The starting design was a 76-residue helical minibinder modeled against a DUF2383 domain-containing protein from Sphingomonas.

Target sequence: MADTSNDITVVNSLIKTLNDSITGYQESAKDIGNQRLATMFQERAQERQQVVTQLQAEVARLGGDPNSGGSLLGSAHQIFLDLKSTITGKNDSAVLAEVQRGEEYLRDKFDTALADANLSASTRQVLEQAAQSVRQGADSVRQFNTAM

Starting design: MDDEDEEDRLLIEMQKLYKKFLKDPDNIELLIEAMRILYRLKRRNPGSFGGYYLQYHIDELEELIEILKERRKKRQ

Backbone model:
């Protein structure tokens, strides 16, 4: 049985994680020295913003509040990234490794959501498309990290 | 209501600790205090989705504290 309330909760949780991913890419683009990587990170942030917009539209279609996703850590996450740069310096390999770990976390969040048997078929289709975008982004970062 | 206010208060306190660290970046104790706040936030957010991102942040901070401890040890 489909449960609209469950769908809204699952999608909003993914929106929270996506918003933190967007912040992570934007801050990593500032810290990375390699300009091609900086451009790639900015592109990933824009792609993730498009995914957030799509998921917010799905929350609204389900009758939920599309602005309730938010970000768990908010402004503290941005300050933490500055703190991390201060401690470790601008090391492109370290920045890439942290981006890769964040991508794996996001992928696991989507896999968990898609394993929810109570997810409706229509919301599942939306999340499947979003998950494909996330996997493609994670693969591009991993290939860059491997080539370095 | 009180729970949401408490989370906001903890987040503000964590921001203050991080800002203090930026002004005094050898002060590992500020980051250890921030770690305690993160564990309190994790306990208050027991859902699987919320807890996963907090754990990533906790893991990152632990690594940074370790780096700073090694630097302090080498200076002595």
């Amino acid at each position: 049985m489909a449960d609209t309330s469950n769908d809204i909760t699952v999608v909003n949780s993914l929106i929270k994680t996506l918003n933190d991913s967007i912040t992570g890419y934007q801050e990593s683009a500032k810290d990375i020295g390699n300009q091609r990587l900086a451009t790639m990170f900015q592109e990933r942030a824009q792609e993730r913003q498009q995914v957030v917009t799509q998921l917010q539209a799905e929350v609204a279609r389900l009758g939920g509040d599309p602005n309730s996703g938010g970000s768990l850590l908010g402004s503290a996450h941005q300050i933490f990234l500055d703190l991390k740069s201060t401690i470790t310096g601008k090391n492109d390999s370290a920045v890439l490794a942290e981006v890769q770990r964040g991508e794996e976390y996001l992928r696991d969040k989507f896999d968990t959501a898609l394993a929810d048997a109570n997810l409706s078929a229509s919301t599942r289709q939306v999340l499947e498309q979003a998950a494909q975008s996330v996997r493609q982004g994670a693969d591009s970062v991993r290939q860059f990290n491997t080539a370095m | 209501m009180d729970d949401e206010d408490e989370e906001d208060r903890l987040l503000i306190e964590m921001q203050k600790l991080y800002k203090k660290f930026l002004k005094d970046p050898d002060n590992i104790e500020l980051l250890i205090e921030a770690m305690r706040i993160l564990y309190r936030l994790k306990r208050r957010n027991p859902g699987s989705f919320g807890g996963y991102y907090l754990q990533y942040h906790i893991d990152e901070l632990e690594e940074l504290i370790e780096i700073l401890k090694e630097r302090r040890k080498k200076r002595q």

The binder's first and third helices made most of the interface, enclosing a hydrophobic stretch of target helix that included L73, I79, F80, L83 and I87. The third helix also reached a more polar surface around target R101, Y105 and K109. All complexes described here were modeled, and all binding outcomes are predictions, not measurements.

Each candidate carried changes to the binder and was compared with the reference, the best design up to that point.

## Candidate 1: Y53F+E60D+L64I

Y53 lay against target D20 and Y105. E60 touched target F80 and formed salt bridges with K84 and R101, while L64 contacted target F80, K84 and I87. Predicted affinity rose, and this candidate became the reference.

F53 now met target L73 and H77, a setting that may suit a ring without a hydroxyl. The shorter D60 kept the bridge to target K84, and I64 stayed against F80 and K84. Binder D8 and I12 also reached target L72. No single change could be credited.

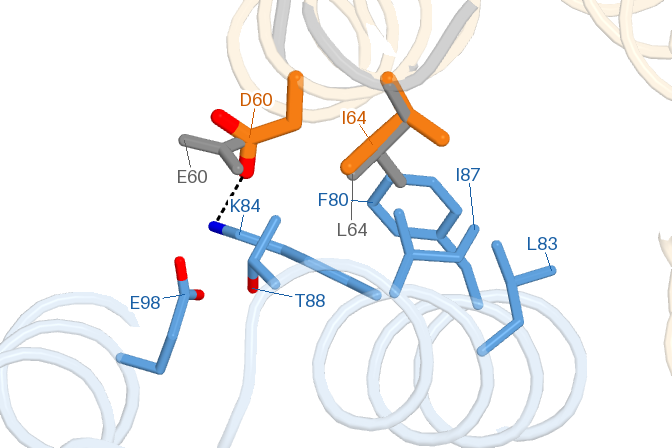
E60D and L64I near target F80, K84 and I87, with the old binder laid onto the new pose; old side chains are gray, new ones orange and target residues blue. The close-ups each come from a single predicted structure, whose polar contacts are dashed; only those that persist from model to model count as bonds in the text.

## Candidate 2: L11Y+Y52K

L11 rested on target L72 and L73, whereas Y52 only grazed target E104. The pair was predicted to be helpful and was carried forward.

Y11 covered the same leucines with a broader side chain, and K52 formed a salt bridge with target E104. Either the larger nonpolar surface or the complementary charge could have contributed.

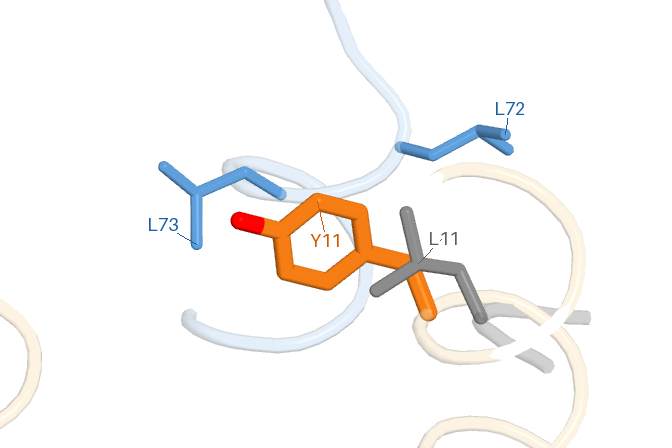
L11Y beside target L72 and L73.

## Candidate 3: Y18W

Y18 sat among target I79, F80 and L83. Computed binding went down sharply, and the reference was kept.

The model could no longer place the binder reliably. Since this was the only change, the likely explanation is that tryptophan's larger ring did not fit a space suited to tyrosine.

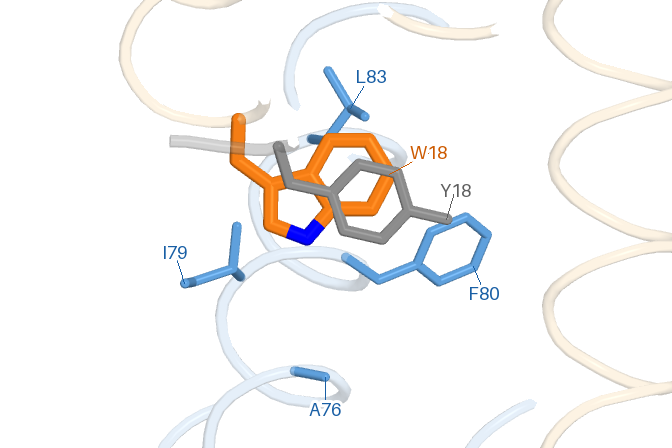
Y18W among target A76, I79, F80 and L83.

## Candidate 4: Q15M+H57T+I64L

Q15 touched target A76 and I79, H57 leaned on target F80, and I64 met target K84 and I87. Together the changes were predicted to be very harmful, so none was kept.

No dependable binding arrangement emerged. All the altered positions faced the same target helix, but the loss could not be assigned among them.

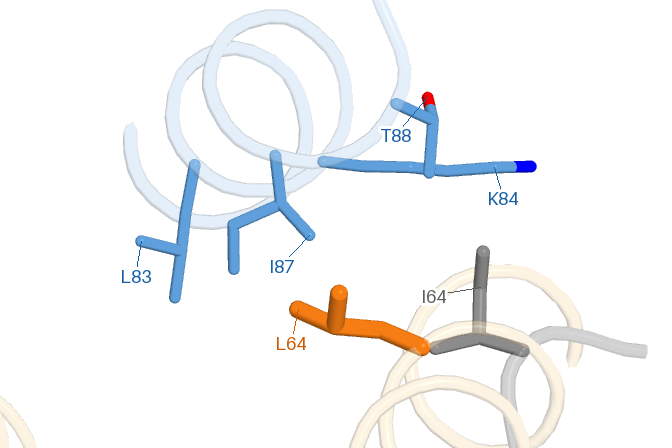
I64L near target L83, K84 and I87.

## Candidate 5: F49N+L68K

F49 lay against target Y105 and D108, and L68 against target I87. Predicted affinity fell steeply, leaving the reference in place.

The binder's position became uncertain. Hydrophobic side chains had been replaced at both ends of the third helix, and either replacement might have been responsible.

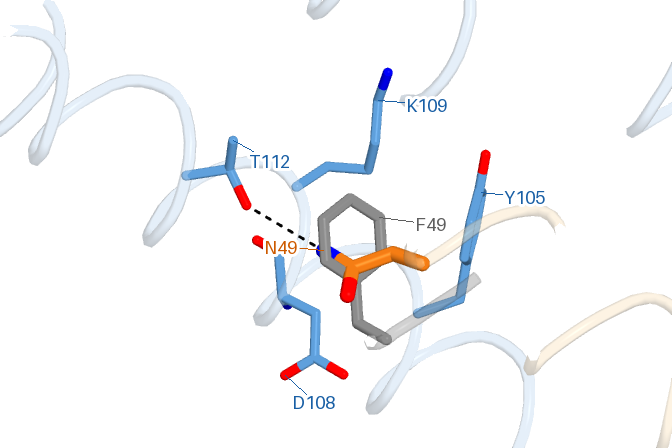
F49N near target Y105, D108 and K109.

## Candidate 6: I12Q+H57F+I64A

I12 contacted target L72, H57 contacted target F80, and I64 touched target K84 and I87. The predicted effect was strongly negative, and the candidate was dropped.

The model gave no trustworthy complex. Glutamine and alanine offered less hydrophobic surface than isoleucine, and phenylalanine may have crowded target F80, but these possibilities were not separated.

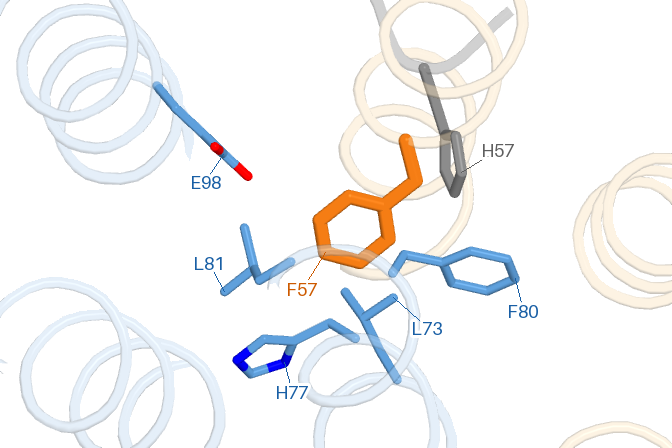
H57F near target L73, H77 and F80.

## Candidate 7: F49L+L61F

F49 faced target Y105 and D108, while L61 rested against target F80. This pair was predicted to destabilize the complex severely and was discarded.

There was no reliable docking to inspect. An extra ring beside target F80 could have caused crowding, although a contribution from F49L could not be excluded.

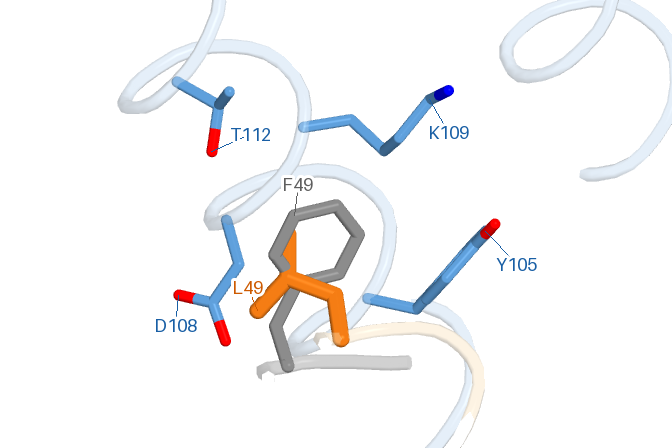
F49L beside target Y105, D108 and K109.

## Candidate 8: R71H

R71 donated a hydrogen bond to the backbone of target I87. The change was predicted to be harmless but offered no advantage, so the reference stood.

The shorter H71 made no lasting contact with the target. This bond at the edge of the interface therefore seemed dispensable.

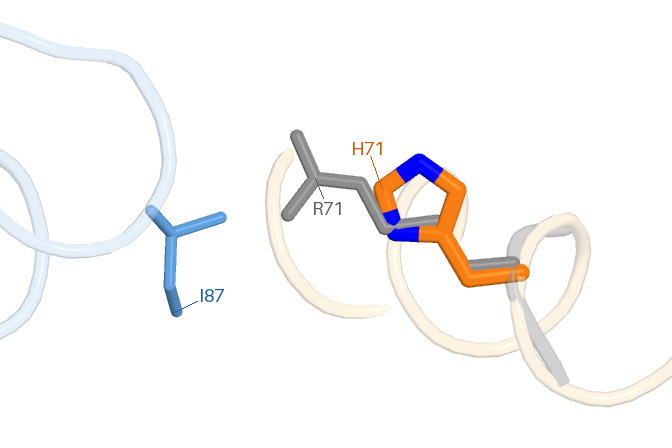
R71H near target I87.

## Candidate 9: F53D

F53 was surrounded by target L73, H77, R101 and Y105. Computed binding dropped a long way, and phenylalanine was retained.

The binder no longer had a well-defined placement. Aspartate probably left the site underfilled and put a charge where it would be poorly hydrated, a cost that nearby target R101 evidently did not repay.

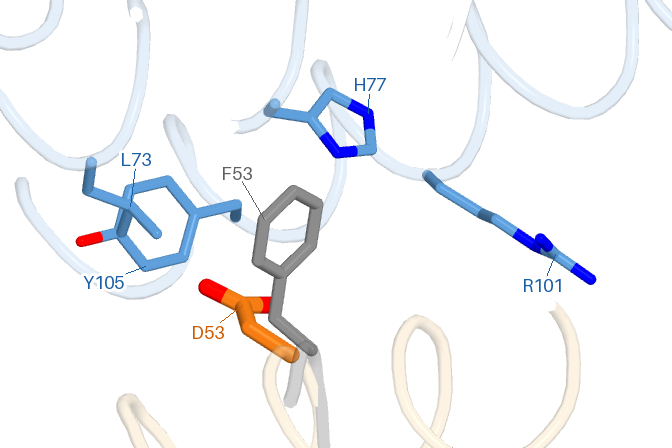
F53D near target L73, H77, R101 and Y105, with the variant laid onto the earlier design's pose.

## Candidate 10: F49V+Y56F+L61H

F49 touched target Y105 and D108, Y56 touched target R101, and L61 touched target F80. Predicted affinity was essentially unchanged, and the reference remained.

Each replacement kept those partners, with V49 also reaching target K109. Binder H57 exchanged its contact with target F80 for a hydrogen bond to H77. In this combination, at least, position 49 did not need an aromatic ring.

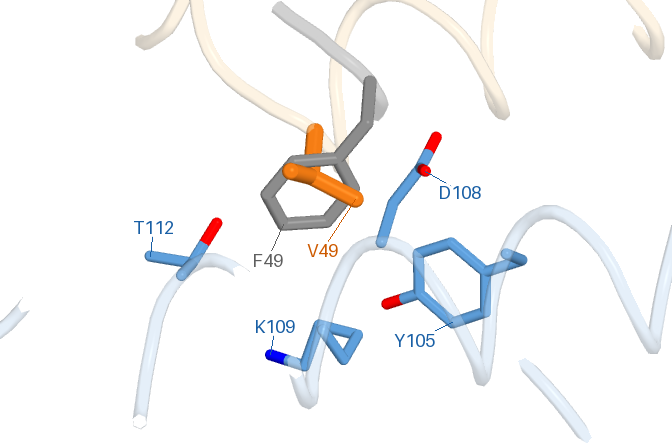
F49V beside target Y105, D108 and K109.

## Candidate 11: Q15I+Y39K+L68Q

Q15 lay over target A76 and I79, Y39 had no persistent target partner, and L68 met target I87. The combination was predicted to stabilize the complex and became the reference.

I15 contacted target S75 as well as A76 and I79. K39 stayed clear of the target, and Q68 still touched I87. Replacing an amide with a hydrophobic group over this largely nonpolar patch was a plausible source of the gain, though it was not tested alone.

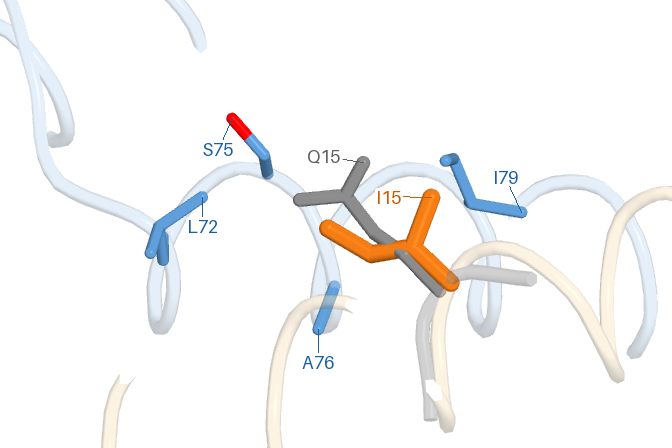
Q15I against target S75, A76 and I79.

## Candidate 12: Y11F+F49Y

Y11 covered target L72 and L73, and F49 contacted target Y105, D108 and T112. The predicted effect was neutral, so neither change was adopted.

F11 kept both leucines, while Y49 kept target Y105 and D108 but lost T112. Unless their effects canceled, the hydroxyl mattered little at either position.

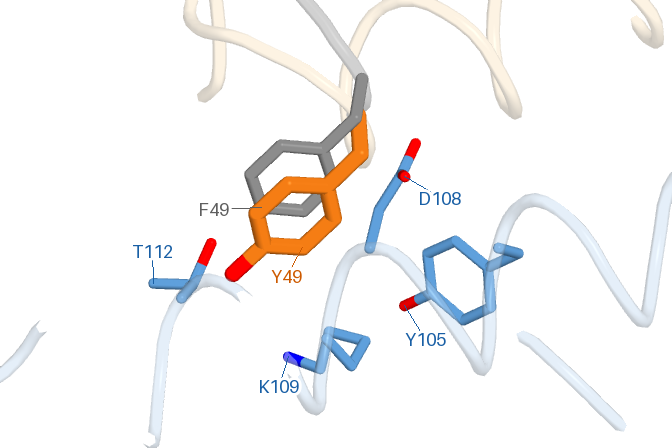
F49Y near target Y105, D108 and T112.

## Candidate 13: M14F+I15L+H57V

M14 only brushed target A76, I15 contacted target S75, A76 and I79, and H57 lay against target F80. The set was predicted to be highly harmful and was not kept.

The modeled arrangement became unreliable. Every new residue was hydrophobic, suggesting that nonpolar character was not enough without a matching shape.

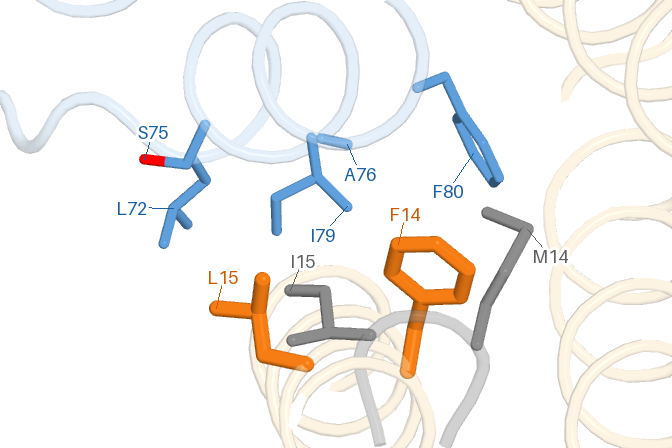
I15L and M14F near target S75, A76, I79 and F80.

## Candidate 14: F49P

F49, at the start of the third helix, rested on target Y105, D108 and T112. Computed binding went up, making this the new reference.

P49 kept target Y105 and D108 and met K109 in place of T112. Valine had made the same contacts in candidate 10, so contacts alone did not explain the gain. Proline often suits a helix's first turn and may have steadied the backbone.

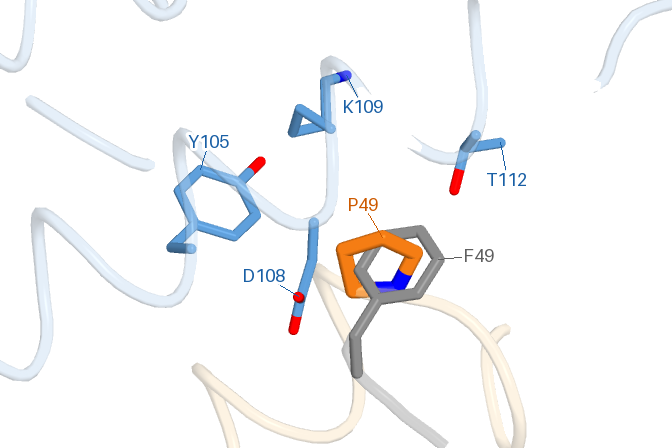
F49P against target Y105, D108 and K109.

## Candidate 15: P25K+H57T

P25, in a loop, made no regular contact with the target, while H57 touched target F80. Predicted affinity rose, and both changes were carried forward.

K25 reached target T86, and T57 remained against F80. Binder I64 gained target L83, and D60 lay against target K84, perhaps because the smaller threonine allowed a closer fit. H57T had also appeared in candidate 4, so the loss there probably came from its companions or its different background.

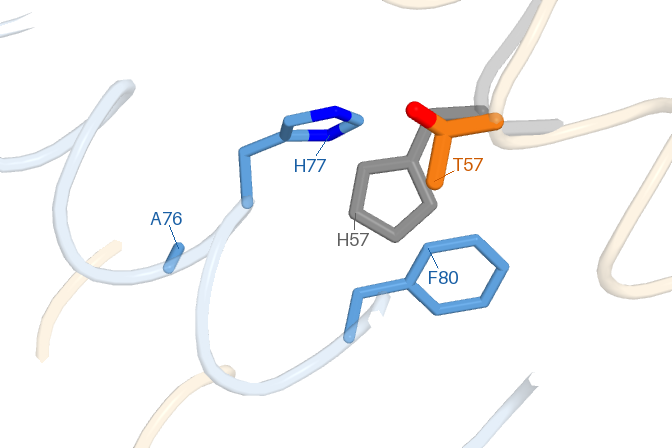
H57T near target A76, H77 and F80.

## Candidate 16: G50D+Y56G+R71Q

G50 made only slight contact with target Y105. Y56 lay against target R101 and hydrogen-bonded to E104, and R71 bonded to the backbone of target I87. Computed binding stayed about level, and the reference was retained.

D50 touched target L73, hydrogen-bonded to Y105 and formed a salt bridge with K109. G56 and Q71 gave up nearly all their predecessors' contacts, and binder D60 lost its bridge to target R101. Gains and losses may have balanced.

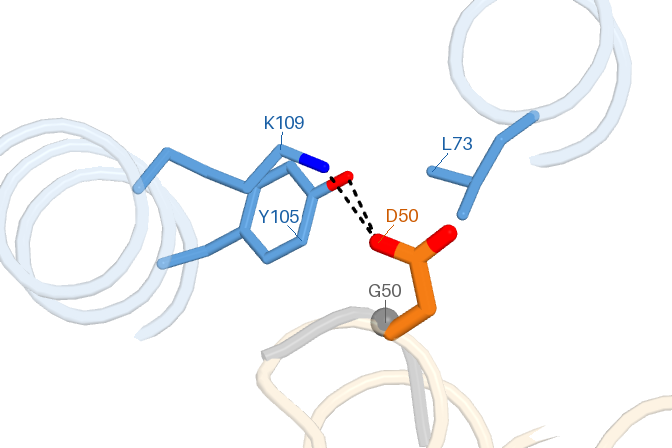
G50D near target L73, Y105 and K109.

## Candidate 17: G50D+Q68A

G50 again started close to target Y105, and Q68 touched target I87. The predicted effect was large and negative, so the pair was rejected.

D50 made the same polar bonds, but A68 no longer reached the target. Binder K19, F21 and L22 lost target I79, I87 and L83, respectively. Despite new contacts elsewhere, the first helix appeared to have shifted unfavorably.

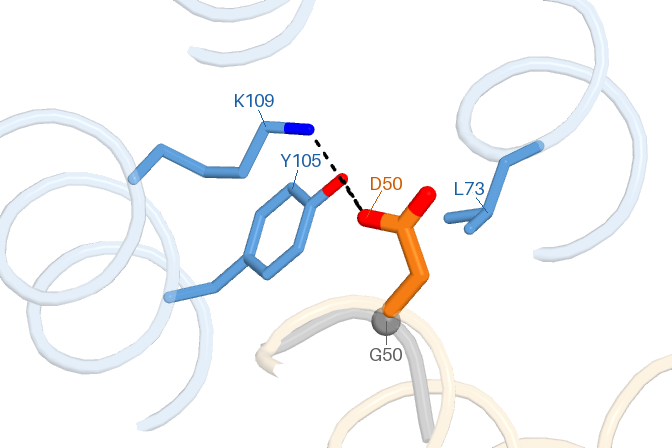
G50D beside target L73, Y105 and K109.

## Candidate 18: G50D+R71Q

G50 skimmed target Y105, and R71 held the backbone of target I87. These changes were predicted to destabilize the complex greatly, and the reference was unaltered.

D50 again bonded to target Y105 and K109, while Q71 lost contact. Binder I15, K19 and F21 lost target A76, I79 and I87, respectively. Because the bond from R71 had seemed dispensable, suspicion fell on D50 displacing the binder. Candidate 16 differed only by Y56G, which may have left room to accommodate that shift.

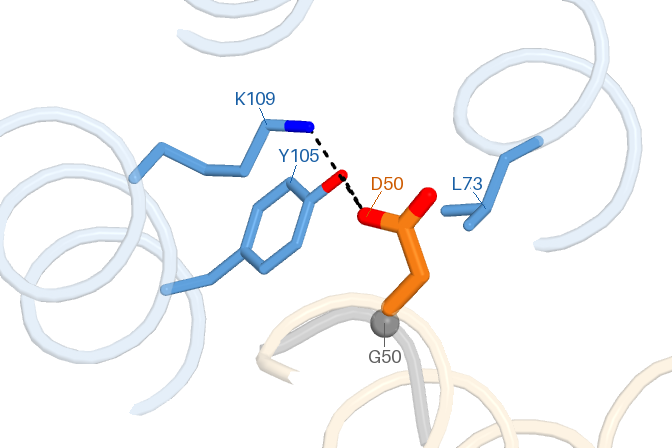
G50D with target L73, Y105 and K109.

## Candidate 19: F53Y+L61D+I64L

F53 sat among target L73, H77, R101 and Y105. L61 touched target F80, and I64 contacted target F80, L83, K84 and I87. Predicted affinity fell, and the changes were not adopted.

Y53 kept its neighbors and added a hydrogen bond to target H77. However, D61 scarcely reached target F80, and L64 lost L83. Poorer coverage of the hydrophobic patch probably outweighed the new bond.

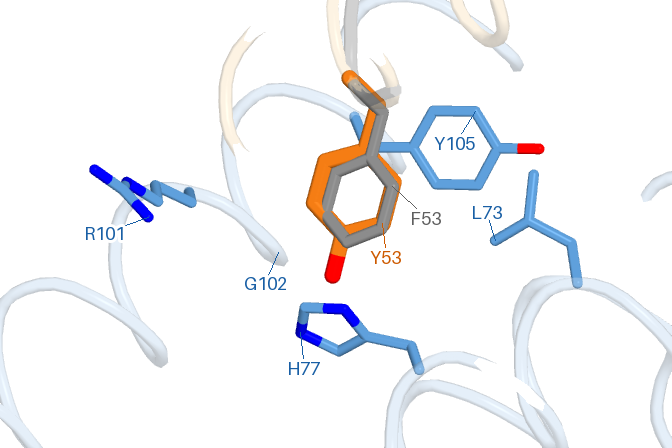
F53Y among target L73, H77, R101 and Y105.

## The final design and the target's preferences

Candidate 15 was the best design overall. It combined the changes from candidates 1, 2, 11, 14 and 15, and its predicted binding was far better than that of the start, with a confidently modeled interface.

Final design: MDDEDEEDRLYIEMIKLYKKFLKDKDNIELLIEAMRILKRLKRRNPGSPGGKFLQYTIDDLEEIIEIQKERRKKRQ

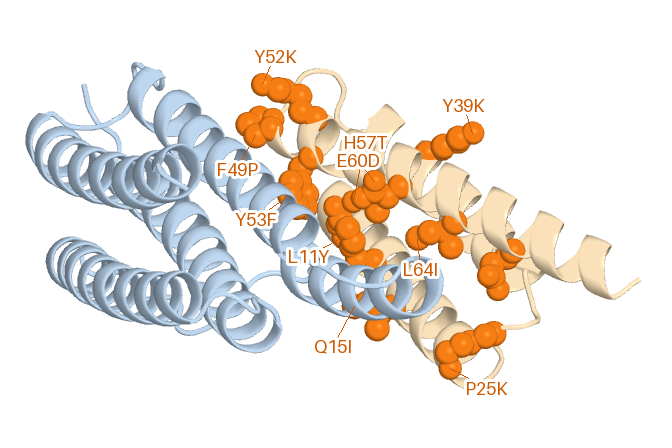
The final complex, with the target pale blue, the binder pale orange and side chains that differ from the start shown as orange spheres.

The predictions favored closely fitted, mostly nonpolar side chains along the target helix from L72 to I87. Binder Y11, I15, Y18, L61 and I64 carried much of this surface, with the small T57 beside target F80. Binder F53 filled the site between target L73, H77, R101 and Y105, and proline was favored at position 49. Complementary charges bordered these contacts, with binder K52 near target E104 and D108, and binder D60 near target K84 and R101. Binder R71 appeared replaceable.

The clearest changes to avoid were tryptophan at binder position 18 and aspartate at 53, each tested alone. Evidence from combined changes also argued against phenylalanine at 57 or 61, aspartate at 61, replacing I64, and aspartate at 50 while Y56 remained. Added hydrogen bonds and salt bridges did not improve predicted binding when they came with losses in the hydrophobic fit.